# Reading the interface between a minibinder and dihydrofolate reductase

Target, bacterial dihydrofolate reductase: MPKISIIAAVADNYAIGNLNKLPWHLPADLKYFKKLTTGHAVIMGKHTFENLPNGPLPNRKNIVLTSVLSDGICEGYFEANSIEEALELCEKEDEVFIIGGVSIFKQTIDLADKMYITWIHGDFQADAYFPKINFEEWEEISREDHPADEKNPYPYTFSVYQRKKK

Starting minibinder: GITMLEVFEKALALTKEKARKGYRLYQKIAKAIENGEDYSDLYEQLMDVLGVDPSVKFSPEDIEDIGDYLDYMLLYFQ

Predicted structure:
């Protein structure tokens, strides 16, 4: 079984989206996301996939969760109708990344072994929120704090959480 | 002059079709930079897609950041 990792950029109030967009501009997080996920499998909801302007993310095995499977050939990605089916497609992978959206995070947070959370320190209007994290279940094993800079207008923290053994 | 934040906003405002065109131009520029080849014409085309004055000079690192925005411009979590 692959390691199941969640990766998300999350504001301090748990905001993750507004009007089908990220609420912030943070190129450092996009680079971090690319660095961590490249070469691995990624699992996403259909709405998230349909918002990708260039189709499947390059150099990653793309798996799209949908209740209504396509009639035709899926070029550059796989479809699955459940998390269980998606994980079966990742049987030979060392790590799989859950990249959203909200529904997918809710379905997978109790299954995940790790979370890569970028905390964005600012005020954001949002209509989509990350599930509440029970920090009694999670250990922060890495933390990198970064101030705002010319390209990244909010302070941000790269946190890595590992699920505690009972 | 225009700031990188203003450029990111322009990239995110593109239609999917324009974002795709911009990303493909970025990929060609990145390959030209790697090979030490001239990319002046590609750069002008990319700036035109973004609606940015091509006389503005962005570093290769800045161009990579623009490319990342064109690739990931709408991750929406339900």
């Amino acid at each position: 079984m692959p390691k199941i990792s969640i990766i998300a950029a999350v504001a301090d109030n748990y905001a993750i989206g507004n009007l089908n967009k990220l609420p912030w501009h943070l190129p450092a997080d996009l680079k971090y996301f690319k660095k961590l996920t490249t070469g691995h499998a990624v699992i996403m909801g259909k709405h998230t996939f349909e918002n990708l302007p260039n189709g499947p993310l390059p150099n990653r095995k793309n798996i799209v969760l949908t209740s209504v499977l396509s009639d035709g050939i899926c070029e550059g990605y796989f479809e699955a109708n459940s998390i269980e089916e998606a994980l079966e497609l990742c049987e030979k992978e060392d790590e799989v990344f859950i990249i959203g959206g909200v529904s997918i995070f809710k379905q997978t947070i109790d299954l995940a072994d790790k979370m890569y959370i970028t905390w964005i320190h600012g005020d954001f209007q949002a209509d989509a929120y990350f599930p509440k994290i029970n920090f009694e279940e999670w250990e922060e094993i890495s933390r990198e704090d970064h101030p705002a800079d010319e390209k990244n207008p909010y302070p941000y923290t790269f946190s890595v959480y590992q699920r505690k053994k009972k | 002059g225009i700031t990188m934040l203003e450029v990111f906003e322009k990239a995110l405002a593109l239609t999917k079709e324009k974002a795709r065109k911009g990303y493909r131009l970025y990929q060609k520029i990145a390959k030209a930079i790697e090979n030490g080849e001239d990319y002046s014409d590609l750069y002008e085309q990319l700036m035109d897609v973004l609606g940015v004055d091509p006389s503005v000079k962005f570093s290769p690192e800045d161009i990579e950041d623009i490319g990342d925005y064109l690739d990931y411009m709408l991750l929406y979590f339900q």

All structures and changes in binding described here were computed, not measured.

## Helices 2 and 4 near the target's N54 loop

The first mutant carried D71L in binder helix 4, where the aspartate only grazed target P53, N54, L57, P58 and R60. Predicted binding stayed about where it was. The mutant could not be placed reliably on the target, so the leucine's contacts were unknown. The starting sequence remained the working design.

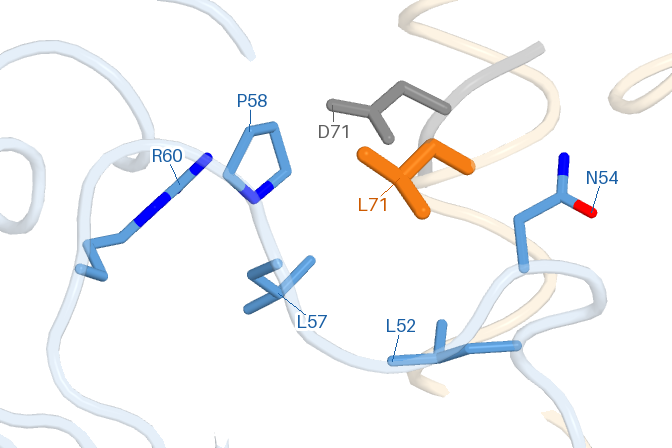
D71L beside target L52, N54, L57, P58 and R60, with the old side chain gray, the new one orange and target residues blue. Throughout, dashed lines are the polar contacts of just the one model drawn; the text counts only contacts that most of the models share.

K16Y replaced a helix 2 lysine that hydrogen-bonded to the backbone of target E50 and rested against N51. The mutation weakened predicted binding and was dropped. No trustworthy structure emerged, but a rigid ring may have reached that backbone less easily than a long, flexible donor.

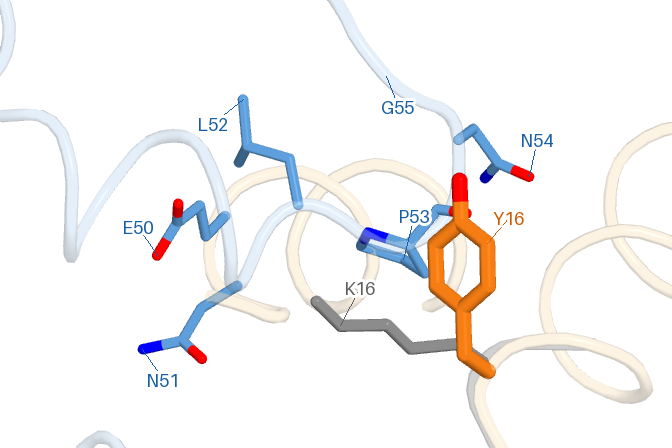
K16Y laid onto the earlier design's pose, near target E50, N51 and P53.

## The binder's C-terminal loop

M73G removed a loop side chain that lay against target P53. In silico, affinity improved greatly, and this mutant became the working design. G73 only brushed target L22 and L30, but binder E64 gained a salt bridge to target K34, and binder Y72 traded target R60 for a hydrogen bond to the L30 backbone. Glycine's small size and backbone freedom may have let its neighbors settle more favorably.

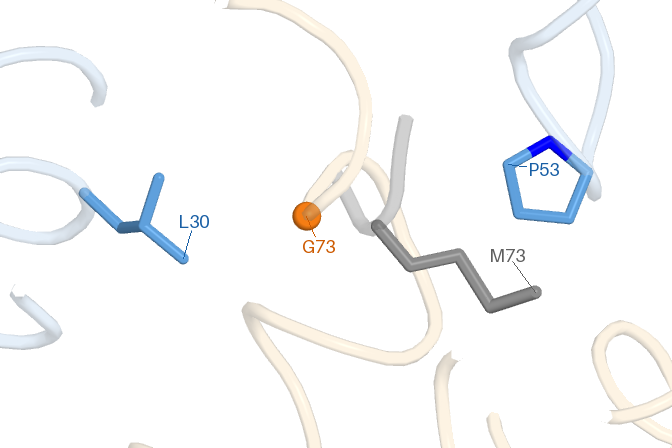
M73G with target L30 and P53.

F77A cut back a loop phenylalanine that now sat against target N20, K21 and L22. Bearing this mutation, the binder was predicted to bind far less strongly, so F77 stayed. Alanine still reached target N20 and K21 but not L22, and binder E9 lost its hydrogen bond to target H25. A methyl group was perhaps too small to seat the loop in this background.

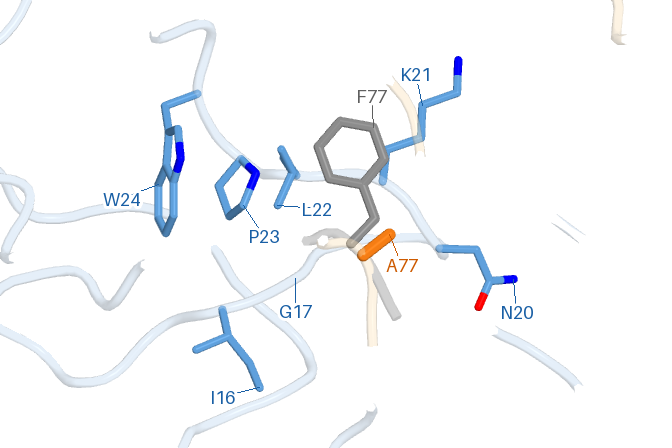
F77A near target N20, K21 and L22.

F77M exchanged the same ring, on target N20, K21 and L22, for a flexible nonpolar chain. With it in place, modelled binding was about the same, and the working design was unchanged. Methionine found no consistent partner on the target, suggesting that the ring's particular contacts were dispensable.

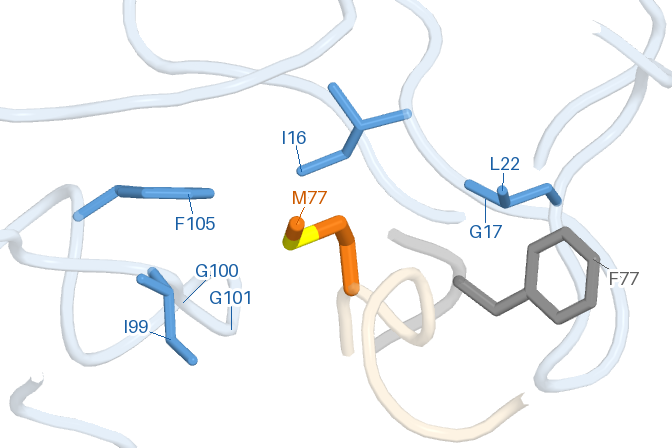
F77M among target I16, L22, I99 and F105.

The next mutant combined R20D, G73S and F77L. In helix 2, R20 had hydrogen-bonded to the backbone of target P53; G73 had skimmed target L22 and L30, and F77 had covered target N20 to L22. Against the working design, the prediction was weaker, and the set was discarded. All three new residues made only marginal contact, and binder Y72 and Y76 lost hydrogen bonds. Aspartate cannot replace arginine as a donor to a backbone carbonyl, although no single mutation could be blamed.

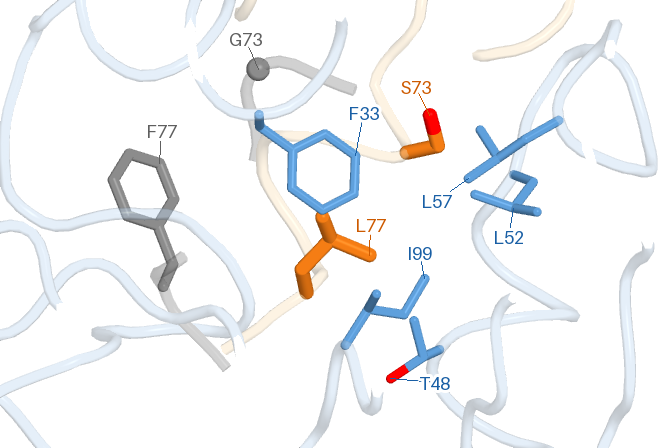
F77L and G73S near target F33, T48, L52, L57 and I99, with the old binder laid onto the new pose.

F77V put a short, branched side chain where the ring met target N20, K21 and L22. Computed binding held roughly steady, and the mutation was not adopted. Valine only grazed target I16, G17 and N20, so direct contacts did not explain why it fared better than alanine.

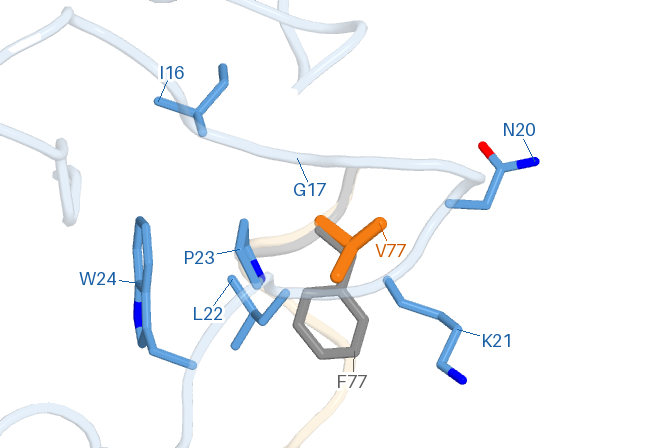
F77V near target I16, G17, N20 and L22.

## Helices 1 and 4 and the loop, along target N20 to K31

E61D shortened a helix 4 glutamate that scarcely reached target K151. The mutation improved predicted binding and joined M73G in the working design. D61 formed salt bridges with both target K31 and K151, although binder Y76 lost contact with target A9 and D29. Since the charge was unchanged, the gain probably came from holding the carboxylate in a better position between the lysines.

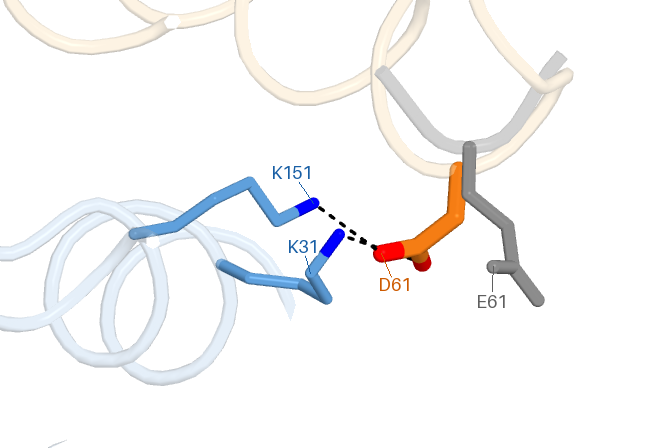
E61D with target K31 and K151.

D62E, Y76F and F77Y came together. D62 in helix 4 had formed a salt bridge with target K151; in the loop, Y76 had leaned on target L22 and F33, and F77 on L22. In silico, affinity fell far below that of the working design, which was retained. Both new rings made contact, and Y77 even hydrogen-bonded to the backbone of target L22, but E62 lost the salt bridge. That loss was a plausible cause, though it could not be separated from the hydroxyl changes on the rings.

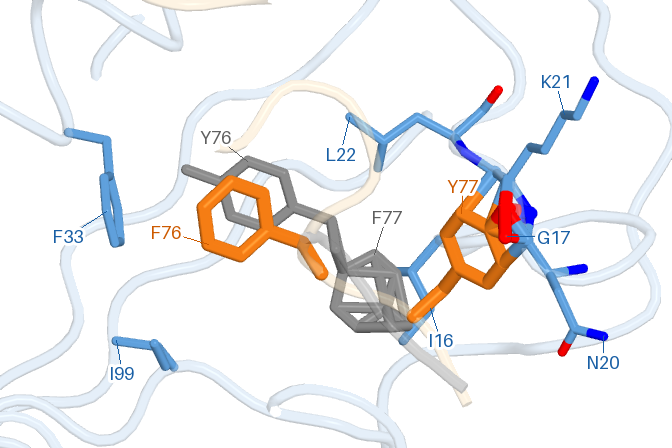
F77Y and Y76F near target N20, K21, L22 and F33.

E9D shortened a helix 1 glutamate that lay against target H25 and hydrogen-bonded to it. Bearing this mutation, the binder was expected to bind with similar strength, and E9 stayed. Aspartate kept the hydrogen bond without the packing, suggesting that either acid could serve this histidine.

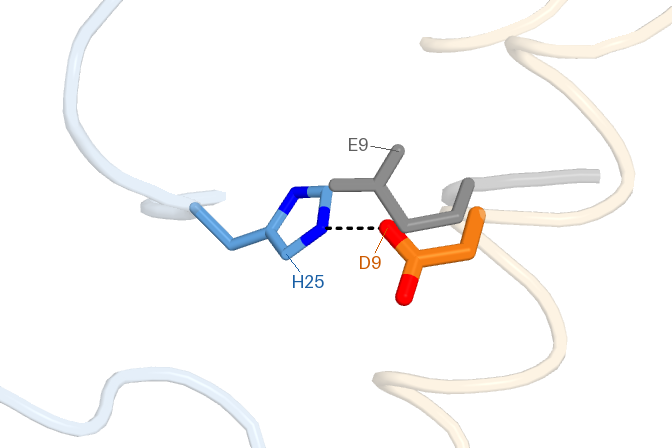
E9D beside target H25.

F77V was tried again, now alongside D61, in a structure where the ring rested only on target L22. With valine in place, predicted binding was about that of the working design, which kept F77. Valine contacted target N20, K21 and L22, so a medium-sized nonpolar group again appeared sufficient.

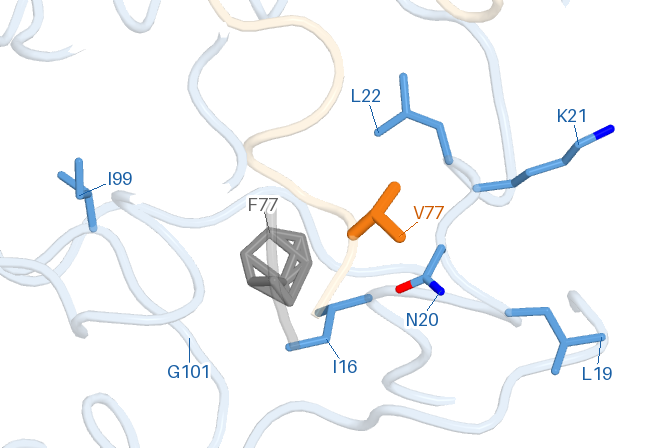
F77V among target I16, N20, K21, L22 and I99.

F77A was also repeated in this background, removing the ring from target L22. Compared with the working design, it came out far weaker in the prediction and was rejected. Alanine merely brushed target G17, and binder D61 and E64 lost salt bridges to target lysines. Trimming the loop side chain may have shifted the seating of helix 4 as well.

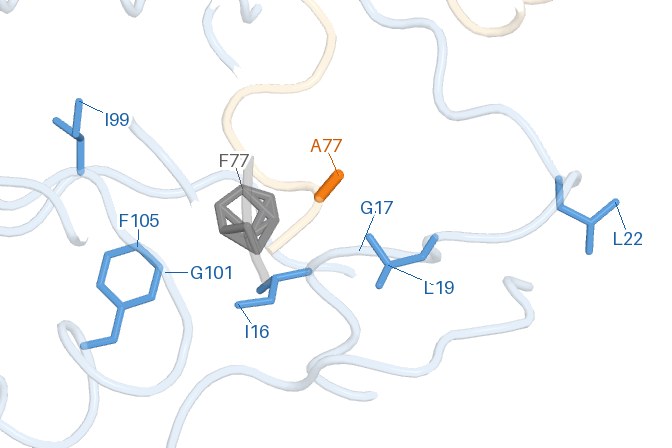
F77A near target I16, G17, L22 and F105.

## The target surface from T48 to P58

One mutant combined K16R, Y23W and D71L. K16 had hydrogen-bonded to the backbone of target E50 and touched P53, Y23 in helix 2 had lain on target N54, and D71 had skirted the same target loop. For this trio, predicted binding stayed about level, and none was carried forward. R16 bonded to the backbones of target E50, L52 and P53, W23 kept target N54, and L71 met target P58. Lost packing by binder A19 and L75 may have offset these additions.

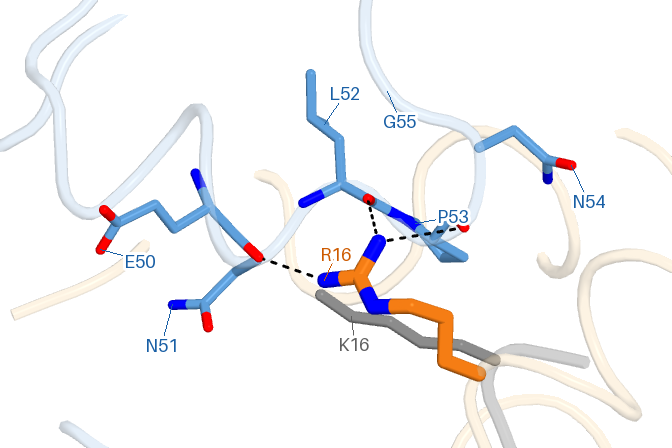
K16R near target E50, L52 and P53.

Y23V removed the ring that lay on target N54. It weakened modelled binding, so tyrosine stayed. Valine still touched N54, but binder Y72 lost target L30 and binder L75 lost target I99. A broad aromatic face may have supported the pose better, consistent with tryptophan being tolerated in the preceding mutant.

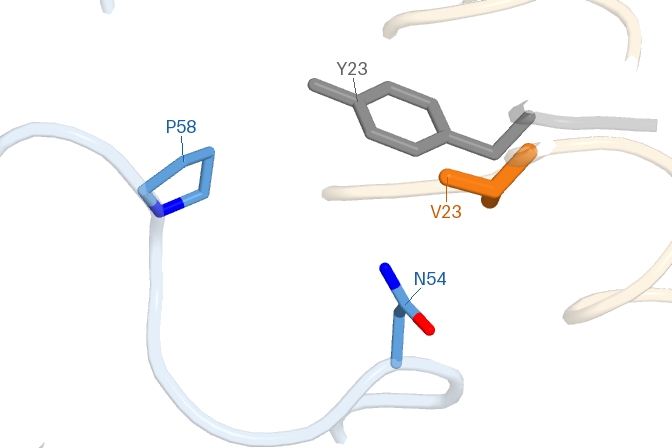
Y23V with target N54 and P58.

L75I moved the branch point of a loop leucine nestled against target F33, T48 and I99. In silico, affinity was on par with the working design, and leucine was kept. Isoleucine retained target F33 and exchanged the other two for L52. This largely nonpolar patch seemed to accept either shape.

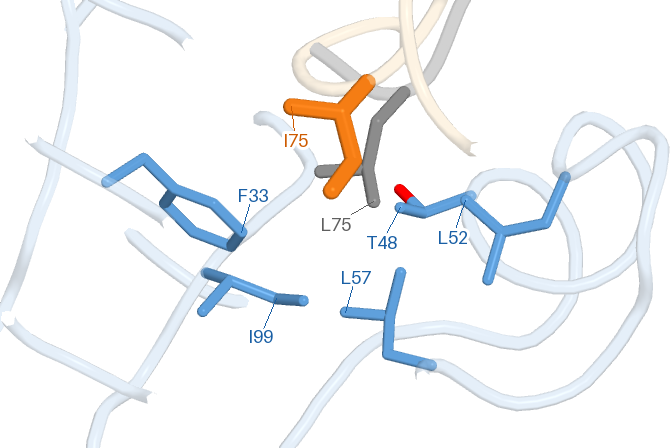
L75I among target F33, T48, L52, L57 and I99.

## Position 68 at the target's L30 and K34, with other sites

A19Q, D68N and F77A were introduced together. A19 in helix 2 had touched target P53, D68 in helix 4 had rested on target L30 and formed a salt bridge with K34, and F77 had contacted target L22. Bearing these mutations, the binder was predicted to bind more strongly, and all three entered the working design.

Q19 stayed on target P53, N68 kept target L30 and hydrogen-bonded to K34, and A77 met target N20 and K21. Binder L74 and Y76 also gained contacts with target K21 and A9, respectively. Because F77A alone had twice been very costly, one or both partners probably compensated for it or changed what the loop needed. Their separate contributions remained unknown.

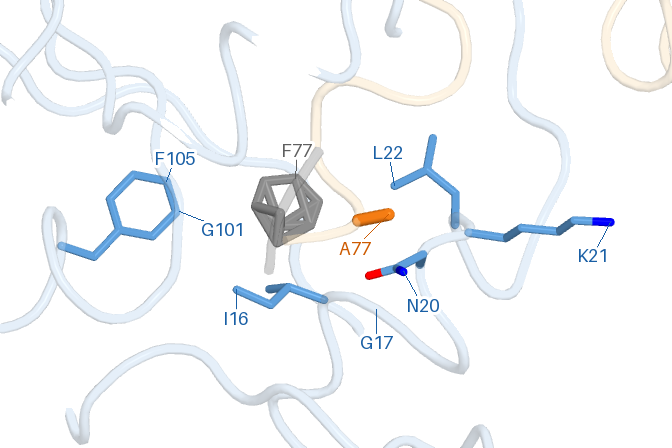
F77A near target N20, K21, L22 and G101.

E9T, Q19L and N68M altered three polar residues: E9 had hydrogen-bonded to target H25, Q19 had lain on target P53, and N68 had engaged target L30 and K34. With these in place, computed binding was far weaker, and the set was dropped. T9 and L19 kept their partners, but M68 lay against target L30 and K31 without bonding to K34, and binder E64 lost its salt bridge to that lysine. Depriving K34 of polar partners was one possible cause.

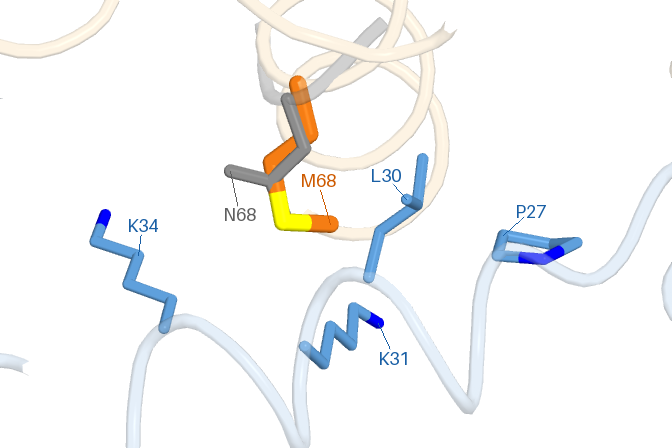
N68M near target P27, L30, K31 and K34.

N68G, on its own, removed the side chain that touched target L30 and hydrogen-bonded to K34. Against the working design, predicted binding was far weaker, so N68 stayed. Glycine hardly reached target L30, and binder E64 again lost target K34. The missing polar contacts probably mattered, and glycine may also have loosened helix 4.

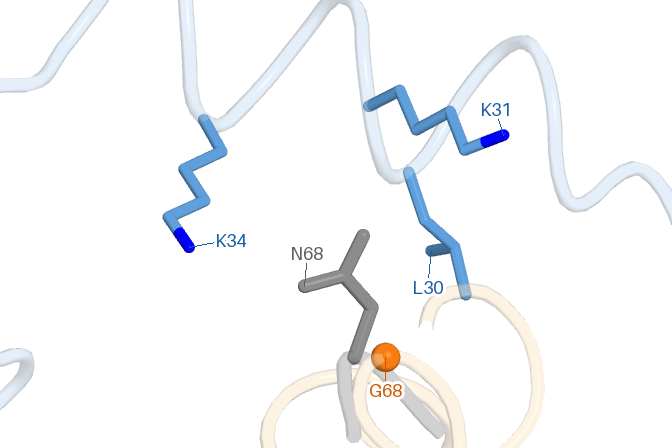
N68G with target L30, K31 and K34.

## The whole interface

The best design carried A19Q, E61D, D68N, M73G and F77A, and was predicted to bind far better than the start, with a confidently modelled interface.

Final sequence: GITMLEVFEKALALTKEKQRKGYRLYQKIAKAIENGEDYSDLYEQLMDVLGVDPSVKFSPDDIEDIGNYLDYGLLYAQ

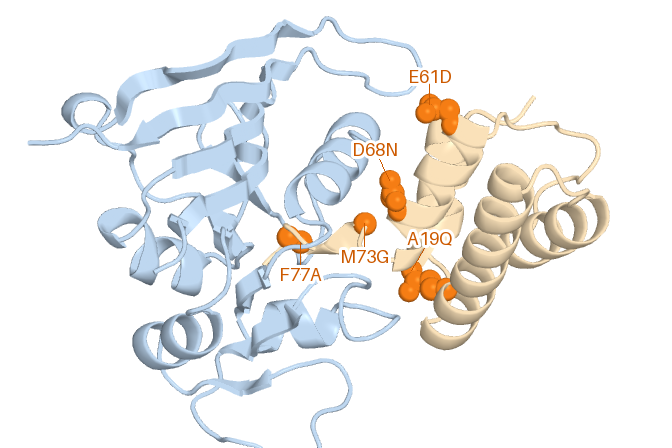
The final complex, with the target pale blue, the binder pale orange and side chains that differ from the start as orange spheres.

The predictions favored an acidic face on binder helix 4, with D61, D62, E64 and D65 meeting target K31, K34 and K151. Length mattered as well as charge, since aspartate outperformed glutamate at 61. Position 68 did best with a polar partner for target K34, while helix 1 accepted either acid at 9 opposite target H25.

On helix 2, the models preferred a flexible hydrogen-bond donor at 16 and an aromatic ring at 23. Binder Y69, Y72, L75 and Y76 supplied packing around target L22, L30 and F33, with isoleucine an acceptable alternative at 75, while nearby position 73 favored glycine. Position 77 accepted phenylalanine, methionine or valine, but alanine succeeded only in the company of Q19 and N68.

The predictions argued against tyrosine at 16, valine at 23, glycine at 68 and F77A on its own. Less certainly, because other mutations came with them, they also disfavored changes that broke the polar contacts at binder positions 20 and 62 or put methionine at 68.